Interviewer: The target is a DUF3606 domain-containing protein from Comamonadaceae: MEQSAQSNREQLIDLTRTMEVAYWCRVFDVSADQLRDAVHHAGHQVAEVRRYLVTKAASAASGA

The starting minibinder is: SKTLKEELKELVYSDKDDRDIRFFVGFFRQLIKDPKYKTPKSKKVIIEVLKEAYDYIEKNLPESEVHTQILKAILEIIEQVKQ

Designer: All structures and outcomes here are a model's predictions, plausible but unconfirmed by measurement.

Interviewer: The first round is L11F/R19L/R29L. Binder Leu11 touches target Met19 and Ala22. Binder Arg19 forms a salt bridge with target Glu20, hydrogen-bonds to the Leu12 backbone and lies against the like-charged Arg17. Binder Arg29 has no steady contact. Is binding unchanged?

Designer: No, predicted binding goes down. Phe11 keeps the same partners, but Leu19 touches only target Met19. Binder Asp17 also loses its salt bridge, and binder Phe27 some packing. Losing the arginine's polar bonds may contribute.

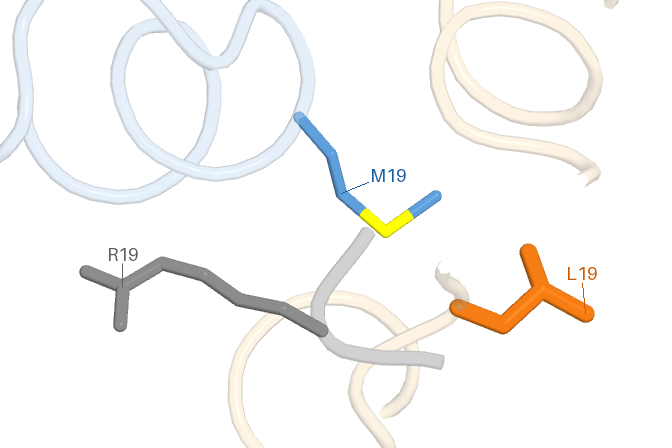
R19L near target Met19, with the old binder overlaid on the new pose; old side chains are gray, new ones orange and target residues blue. Each close-up shows one of several predicted models, with close polar atoms joined by dashes; the text counts only contacts that most of the models share.

Interviewer: D20M replaces an aspartate paired with target Arg17. Is this a worse binder than the parent sequence?

Designer: Yes, it is predicted to bind worse, with no reliable placement on the target. Methionine probably cannot make up for the lost charge pair.

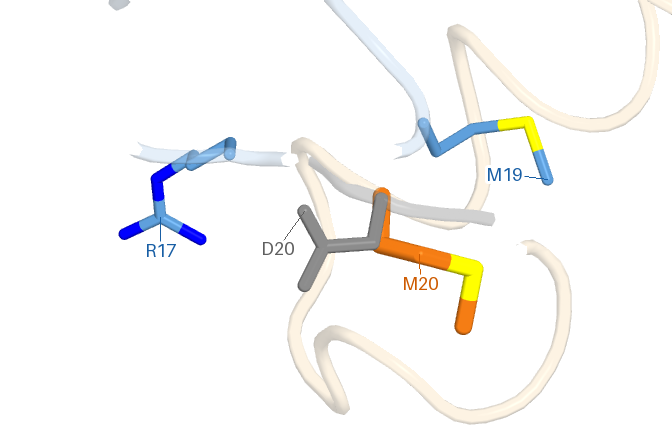
D20M beside target Arg17 and Met19.

Interviewer: Binder Phe23, on helix 2, rests against target Met19, Glu20, Tyr23 and Trp24. Following F23R, how does binding compare?

Designer: It is predicted to be far worse, and the pose is uncertain. A charged side chain likely suits this largely nonpolar patch poorly.

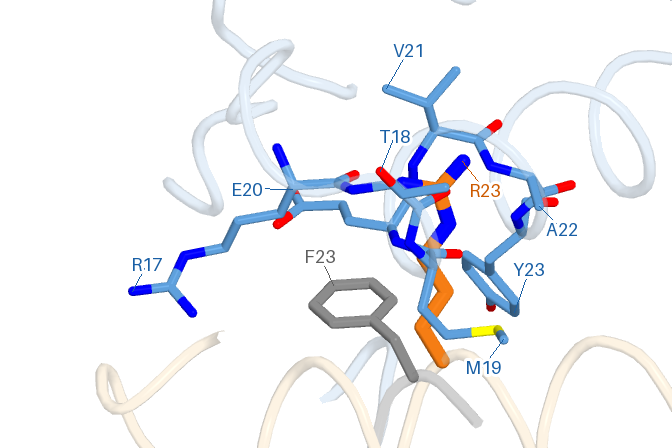
F23R overlaid on the earlier pose, with target residues Arg17 through Tyr23.

Interviewer: L11Y puts tyrosine where leucine meets target Met19 and Ala22. Is it worth synthesizing for tighter binding?

Designer: Probably not, as predicted binding looks unchanged. Tyr11 touches target Thr18 and Met19, while binder Ser14 and Asp15 lose their contacts with Thr18. The exchange seems to even out, and the parent sequence stays.

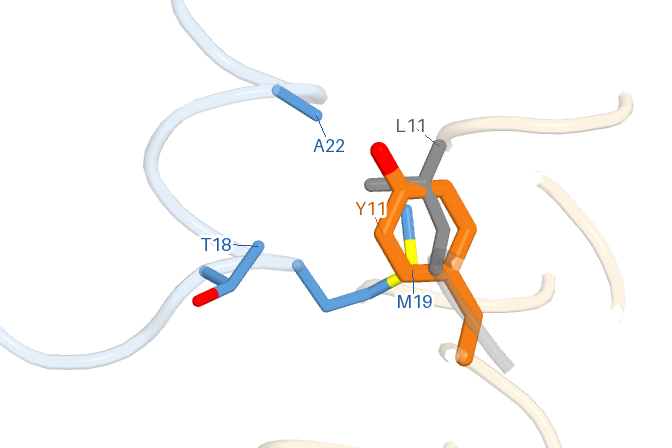
L11Y beside target Thr18, Met19 and Ala22.

Interviewer: D17N/F23Y/D34P alters the binder's Phe23 ring and the aspartates paired with target Arg17 and Arg26. Does it leave binding unchanged?

Designer: No, modelled binding drops, and the binder sits differently. Asn17 and Pro34 have no steady partners, while the new tyrosine touches target Arg17 and hydrogen-bonds to Glu20. The two salt bridges may help set the original orientation.

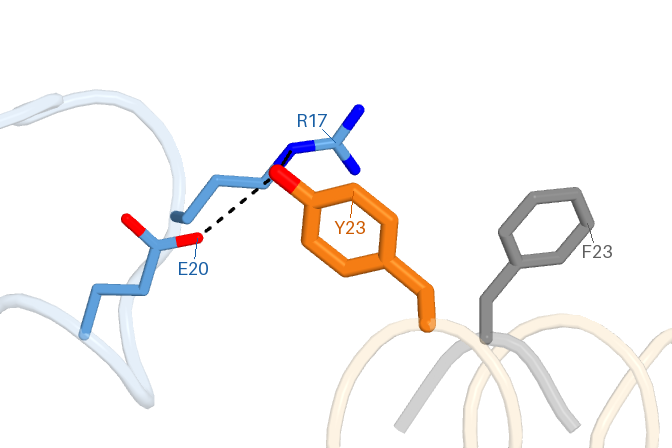
F23Y near target Arg17 and Glu20, with the old binder overlaid on the new pose.

Interviewer: S14T/F24I/D34Y changes residues contacting target Thr18, Met19 and Arg26, respectively. Does it bind worse than the parent sequence?

Designer: Yes, the prediction is worse, without a dependable pose. Losing a salt bridge or an aromatic contact could explain it, but these effects cannot be separated.

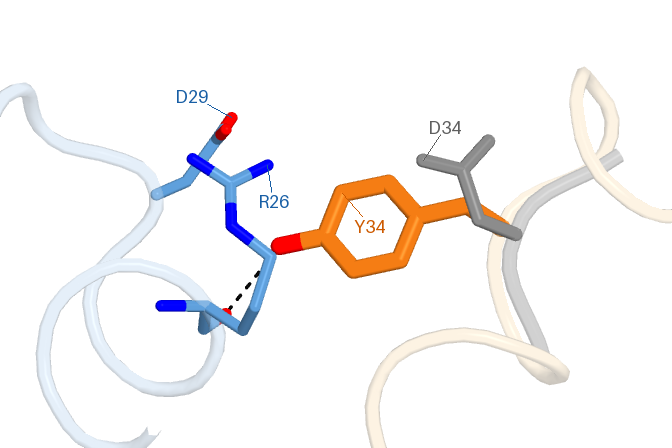
D34Y beside target Arg26 and Asp29.

Interviewer: F23N puts a small amide in place of the ring against target Met19, Glu20, Tyr23 and Trp24. How does it compare?

Designer: Computed binding is far weaker, and no clear pose emerges. Asparagine gives up the ring's packing and may bring a polar group where it lacks good partners.

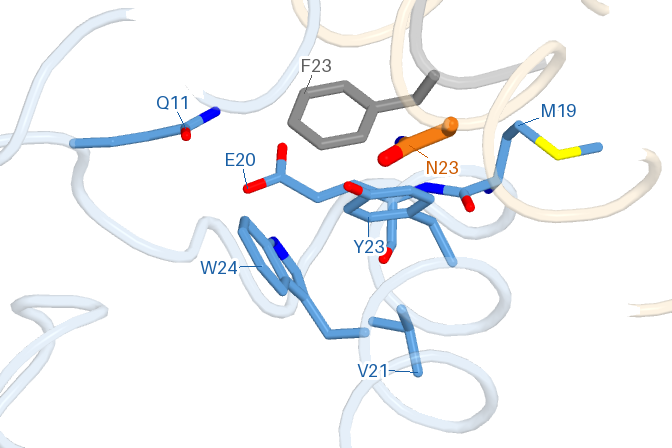
F23N overlaid on the earlier pose, near target Met19, Glu20, Tyr23 and Trp24.

Interviewer: L11W/F23W/G26F enlarges two residues touching target Met19 and a glycine grazing target Tyr23. Is it worth making?

Designer: No, it is expected to bind far worse. Its contacts are uncertain, but three larger side chains together may crowd the target helix.

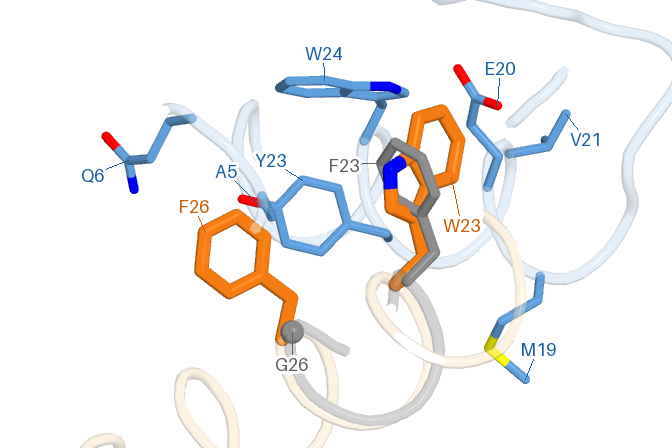
F23W and G26F overlaid on the earlier pose, near target Met19, Glu20, Tyr23 and Trp24.

Interviewer: Binder Phe27 lies across target Met19, Ala22, Tyr23 and Arg26. Does F27H leave binding as it is?

Designer: No, predicted binding falls sharply, leaving no trustworthy pose. Histidine's smaller, more polar ring probably covers this surface poorly.

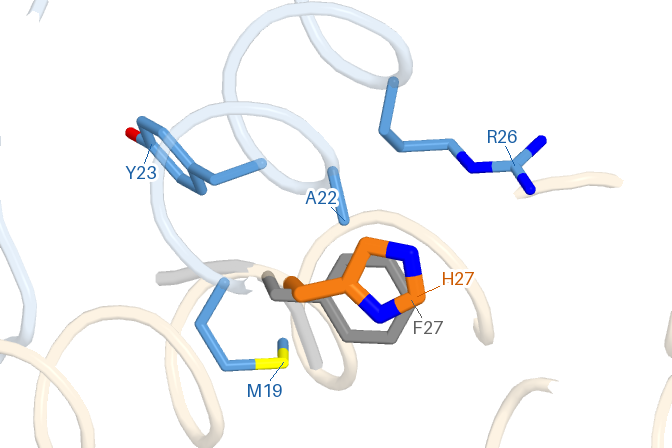
F27H beside target Met19, Ala22, Tyr23 and Arg26.

Interviewer: F24Y/F27D/L31A changes that same ring, plus binder Phe24 against target Met19 and binder Leu31 against target Arg26. Is this a weaker binder?

Designer: Yes, much weaker in the prediction, with its placement unresolved. A short, charged residue at 27 plausibly ruins the packing, though the other mutations may contribute.

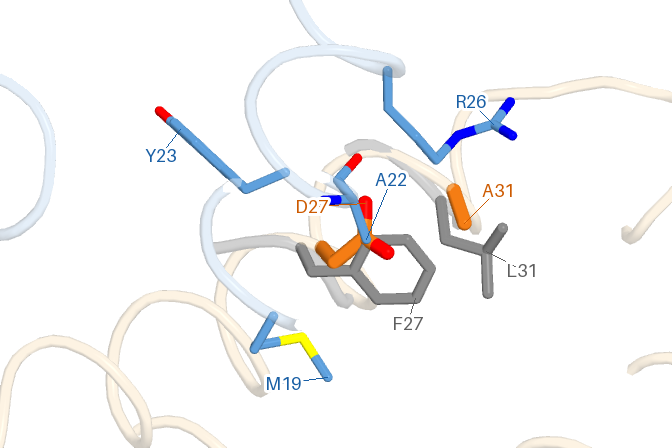
F27D and L31A overlaid on the earlier pose, with target Met19, Ala22, Tyr23 and Arg26.

Interviewer: F23Y/L31Y/K72M replaces the ring by target Trp24, the leucine by target Arg26 and a lysine with no steady contact. How does it compare?

Designer: It is predicted to bind worse, and I cannot assign contacts reliably. Both variants with tyrosine at binder position 23 lose ground, but neither isolates the added hydroxyl.

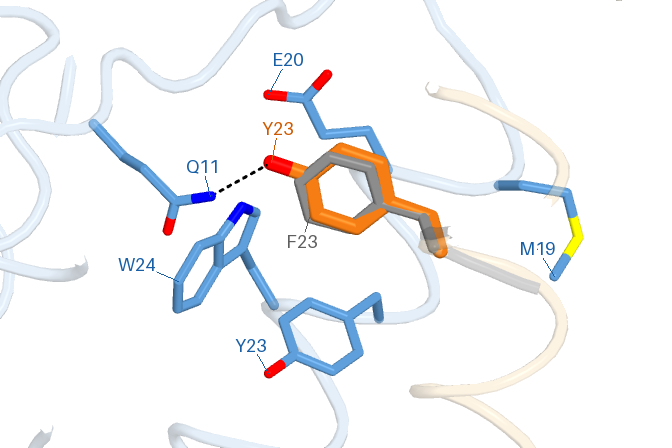
F23Y beside target Gln11, Met19, Glu20, Tyr23 and Trp24.

Interviewer: D17E/D20V/L31D changes both aspartates paired with target Arg17 and the leucine against target Arg26. Is it worth synthesizing?

Designer: No, expected binding is far worse, with no settled pose. Disturbing the acidic pair may be costly, and an acid near target Arg26 apparently does not compensate.

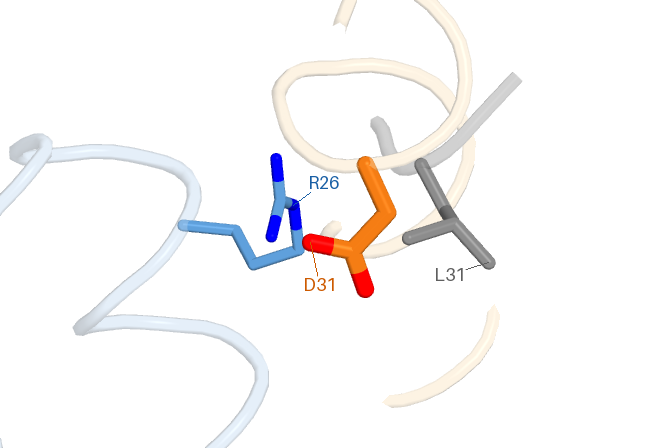
L31D overlaid on the earlier pose, with target Arg26.

Interviewer: In K9L/Q30E/I70G, only binder Gln30 has steady partners beforehand, target Tyr23 and Val27. Is binding unchanged?

Designer: No, predicted binding goes up, and this becomes the parent sequence. Glu30 rests against target Arg26, while Leu9 and Gly70 make no steady contact. Binder Asp20 gains packing with target Met19, binder Asp15 loses its hydrogen bond to target Thr18, and binder Arg19's charge is no longer close to target Arg17. Glutamate may suit the positive Arg26, but no salt bridge appears, and no mutation earns sole credit.

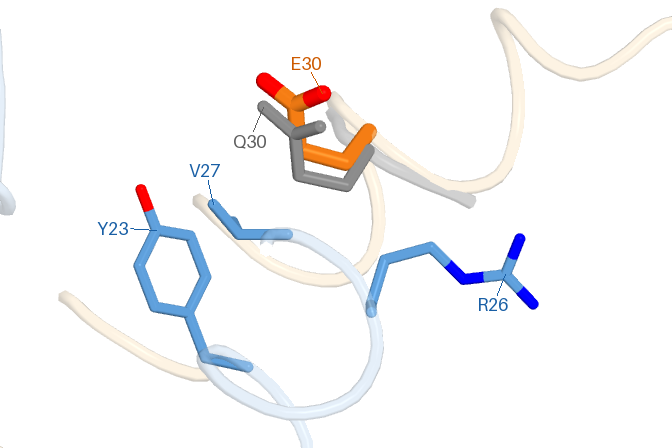
Q30E beside target Tyr23, Arg26 and Val27.

Interviewer: D15L/F23G/F27Y replaces a loop aspartate now just brushing target Arg17, and both rings spanning target Met19 and Tyr23. How does it compare with the new parent sequence?

Designer: It is predicted to bind better, and all three mutations carry forward. Leu15 packs against target Met19, Tyr27 keeps its predecessor's partners, and Gly23 only skims target Met19 and Tyr23. Leucine, tyrosine or both may outweigh the missing ring. Unlike arginine or asparagine, glycine also brings no polar side chain into that patch.

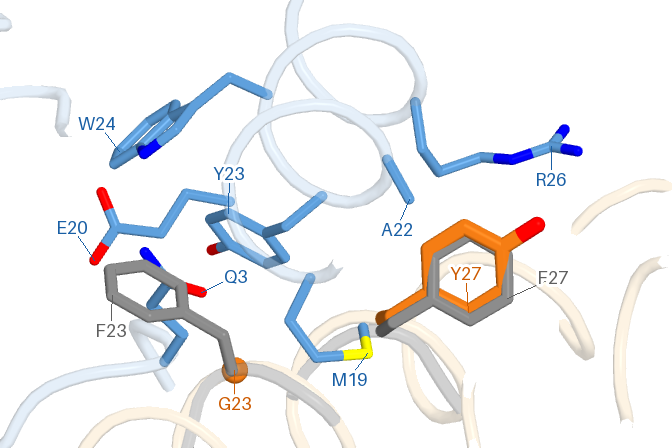
F27Y and F23G near target Met19, Ala22, Tyr23, Trp24 and Arg26.

Interviewer: L15Q/Y27F/E30Q changes the leucine on target Met19, the tyrosine reaching from Met19 to Arg26, and the glutamate on Arg26. Is binding worse?

Designer: Yes, far worse in the model, with no convincing pose. Two mutations undo recent changes and the third makes position 15 polar, perhaps removing support that a binder with Gly23 needs.

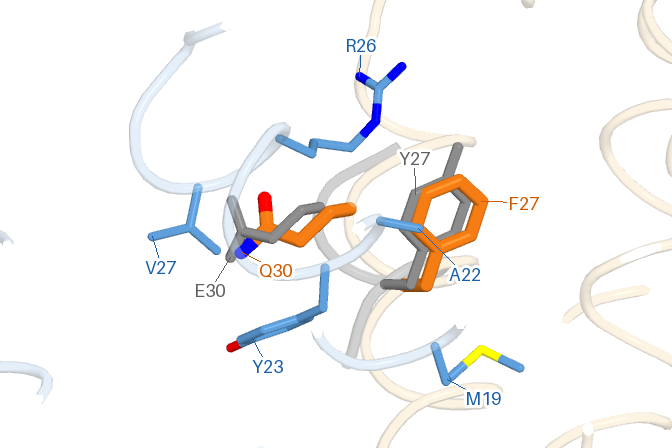
Y27F and E30Q beside target Met19, Ala22, Tyr23, Arg26 and Val27.

Interviewer: L11W/D20Y/D34T replaces the leucine on target Met19 and Ala22, and aspartates paired with target Arg17 and Arg26. Is it worth making?

Designer: No, it is predicted to bind much more weakly, and its position is unclear. Removing two salt bridges while adding bulk is a plausible cause.

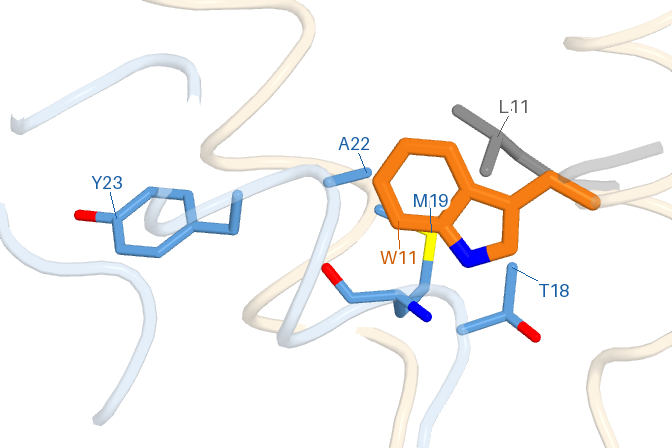
L11W overlaid on the earlier pose, with target Thr18, Met19, Ala22 and Tyr23.

Interviewer: Binder Leu15 touches target Met19, Asp17 pairs with target Arg17, and Leu31 now grazes target Arg26. Does L15Y/D17E/L31D leave binding unchanged?

Designer: No, computed binding drops steeply, without a reliable pose. Larger side chains may fit the loop badly, though D17E and L31D also appear together in an earlier large loss.

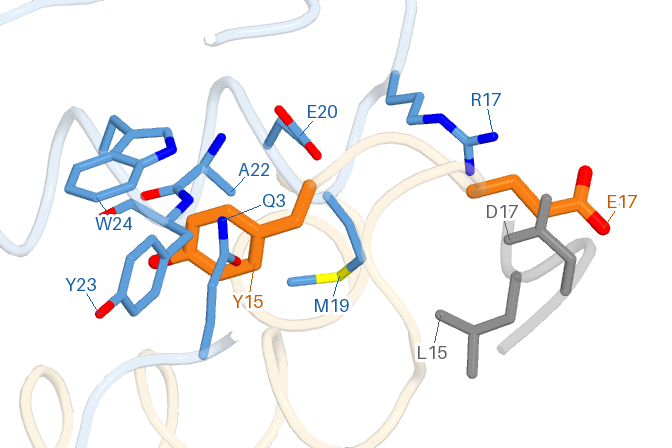
D17E and L15Y overlaid on the earlier pose, near target Arg17, Met19 and Glu20.

Interviewer: L11M swaps the leucine against target Met19 and Ala22 for methionine. Is this worse than the parent sequence?

Designer: Yes, predicted binding is far worse, and no dependable contacts explain why. Tyrosine is tolerated here in the starting design, so the parent sequence with Gly23 may simply be more sensitive.

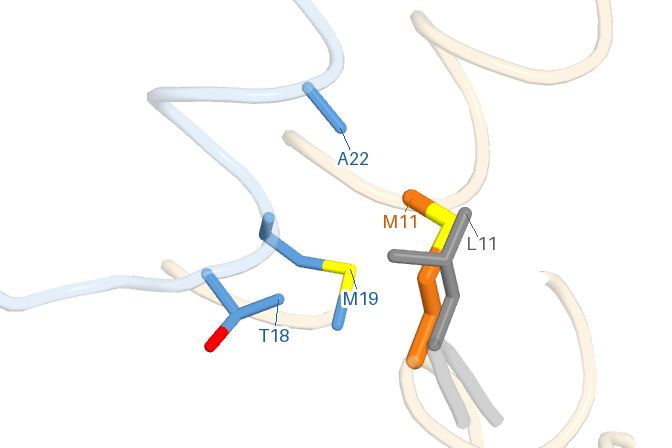
L11M beside target Thr18, Met19 and Ala22.

Interviewer: Binder Gly23 hardly reaches target Met19 and Tyr23. Following G23F, how does binding compare?

Designer: It is predicted to be better, and the mutation is kept. Phe23 again meets target Met19, Glu20, Tyr23 and Trp24, probably filling space that glycine leaves empty. This suggests that D15L/F23G/F27Y gains despite its glycine.

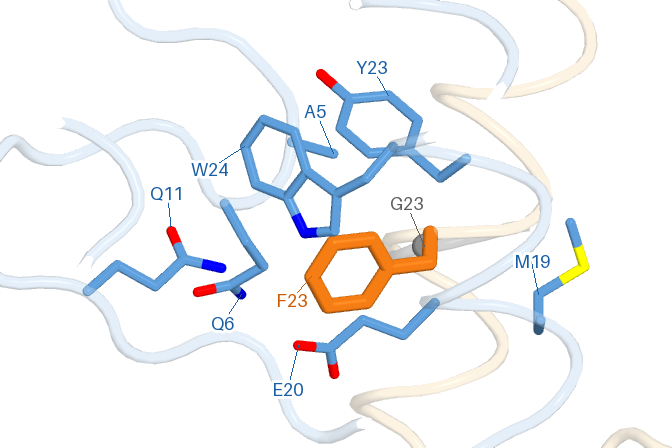
G23F near target Met19, Glu20, Tyr23 and Trp24.

Interviewer: Which design ranks best overall?

Designer: That one, which carries K9L/D15L/F27Y/Q30E/I70G. It has a confidently modelled interface and is predicted to bind far better than the start.

Its sequence is: SKTLKEELLELVYSLKDDRDIRFFVGYFRELIKDPKYKTPKSKKVIIEVLKEAYDYIEKNLPESEVHTQGLKAILEIIEQVKQ

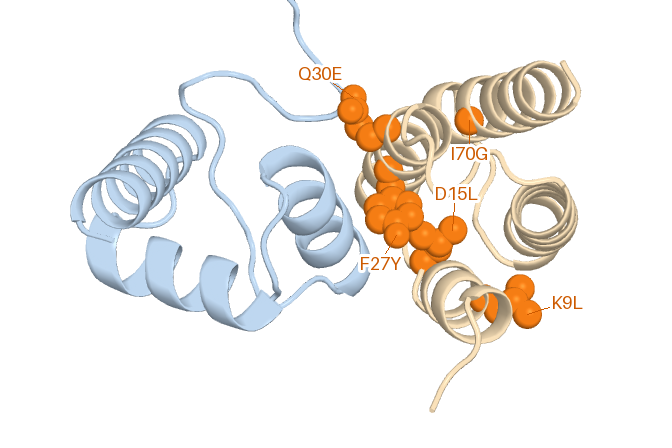
The final complex, with the target pale blue, the binder pale orange and side chains that differ from the start as orange spheres.

Interviewer: What does this target want from a binder?

Designer: The predictions favor nonpolar cover around target Met19 and the neighboring helix face. Binder Phe23 and a large aromatic at 27 form its center, supported by Leu11, Leu15 and Phe24. Tyr27 and Leu15 arrive together, so their separate value is unknown.

At the edges, they favor complementary charges: binder Asp17 and Asp20 for target Arg17, binder Arg19 for target Glu20, and binder Asp34, perhaps with Glu30, for target Arg26.

On the binder, they disfavor arginine or asparagine at 23, histidine at 27, methionine at 20 and, at least alongside Gly23, methionine at 11. Combinations that add several bulky residues or remove salt bridges are also predicted to weaken binding.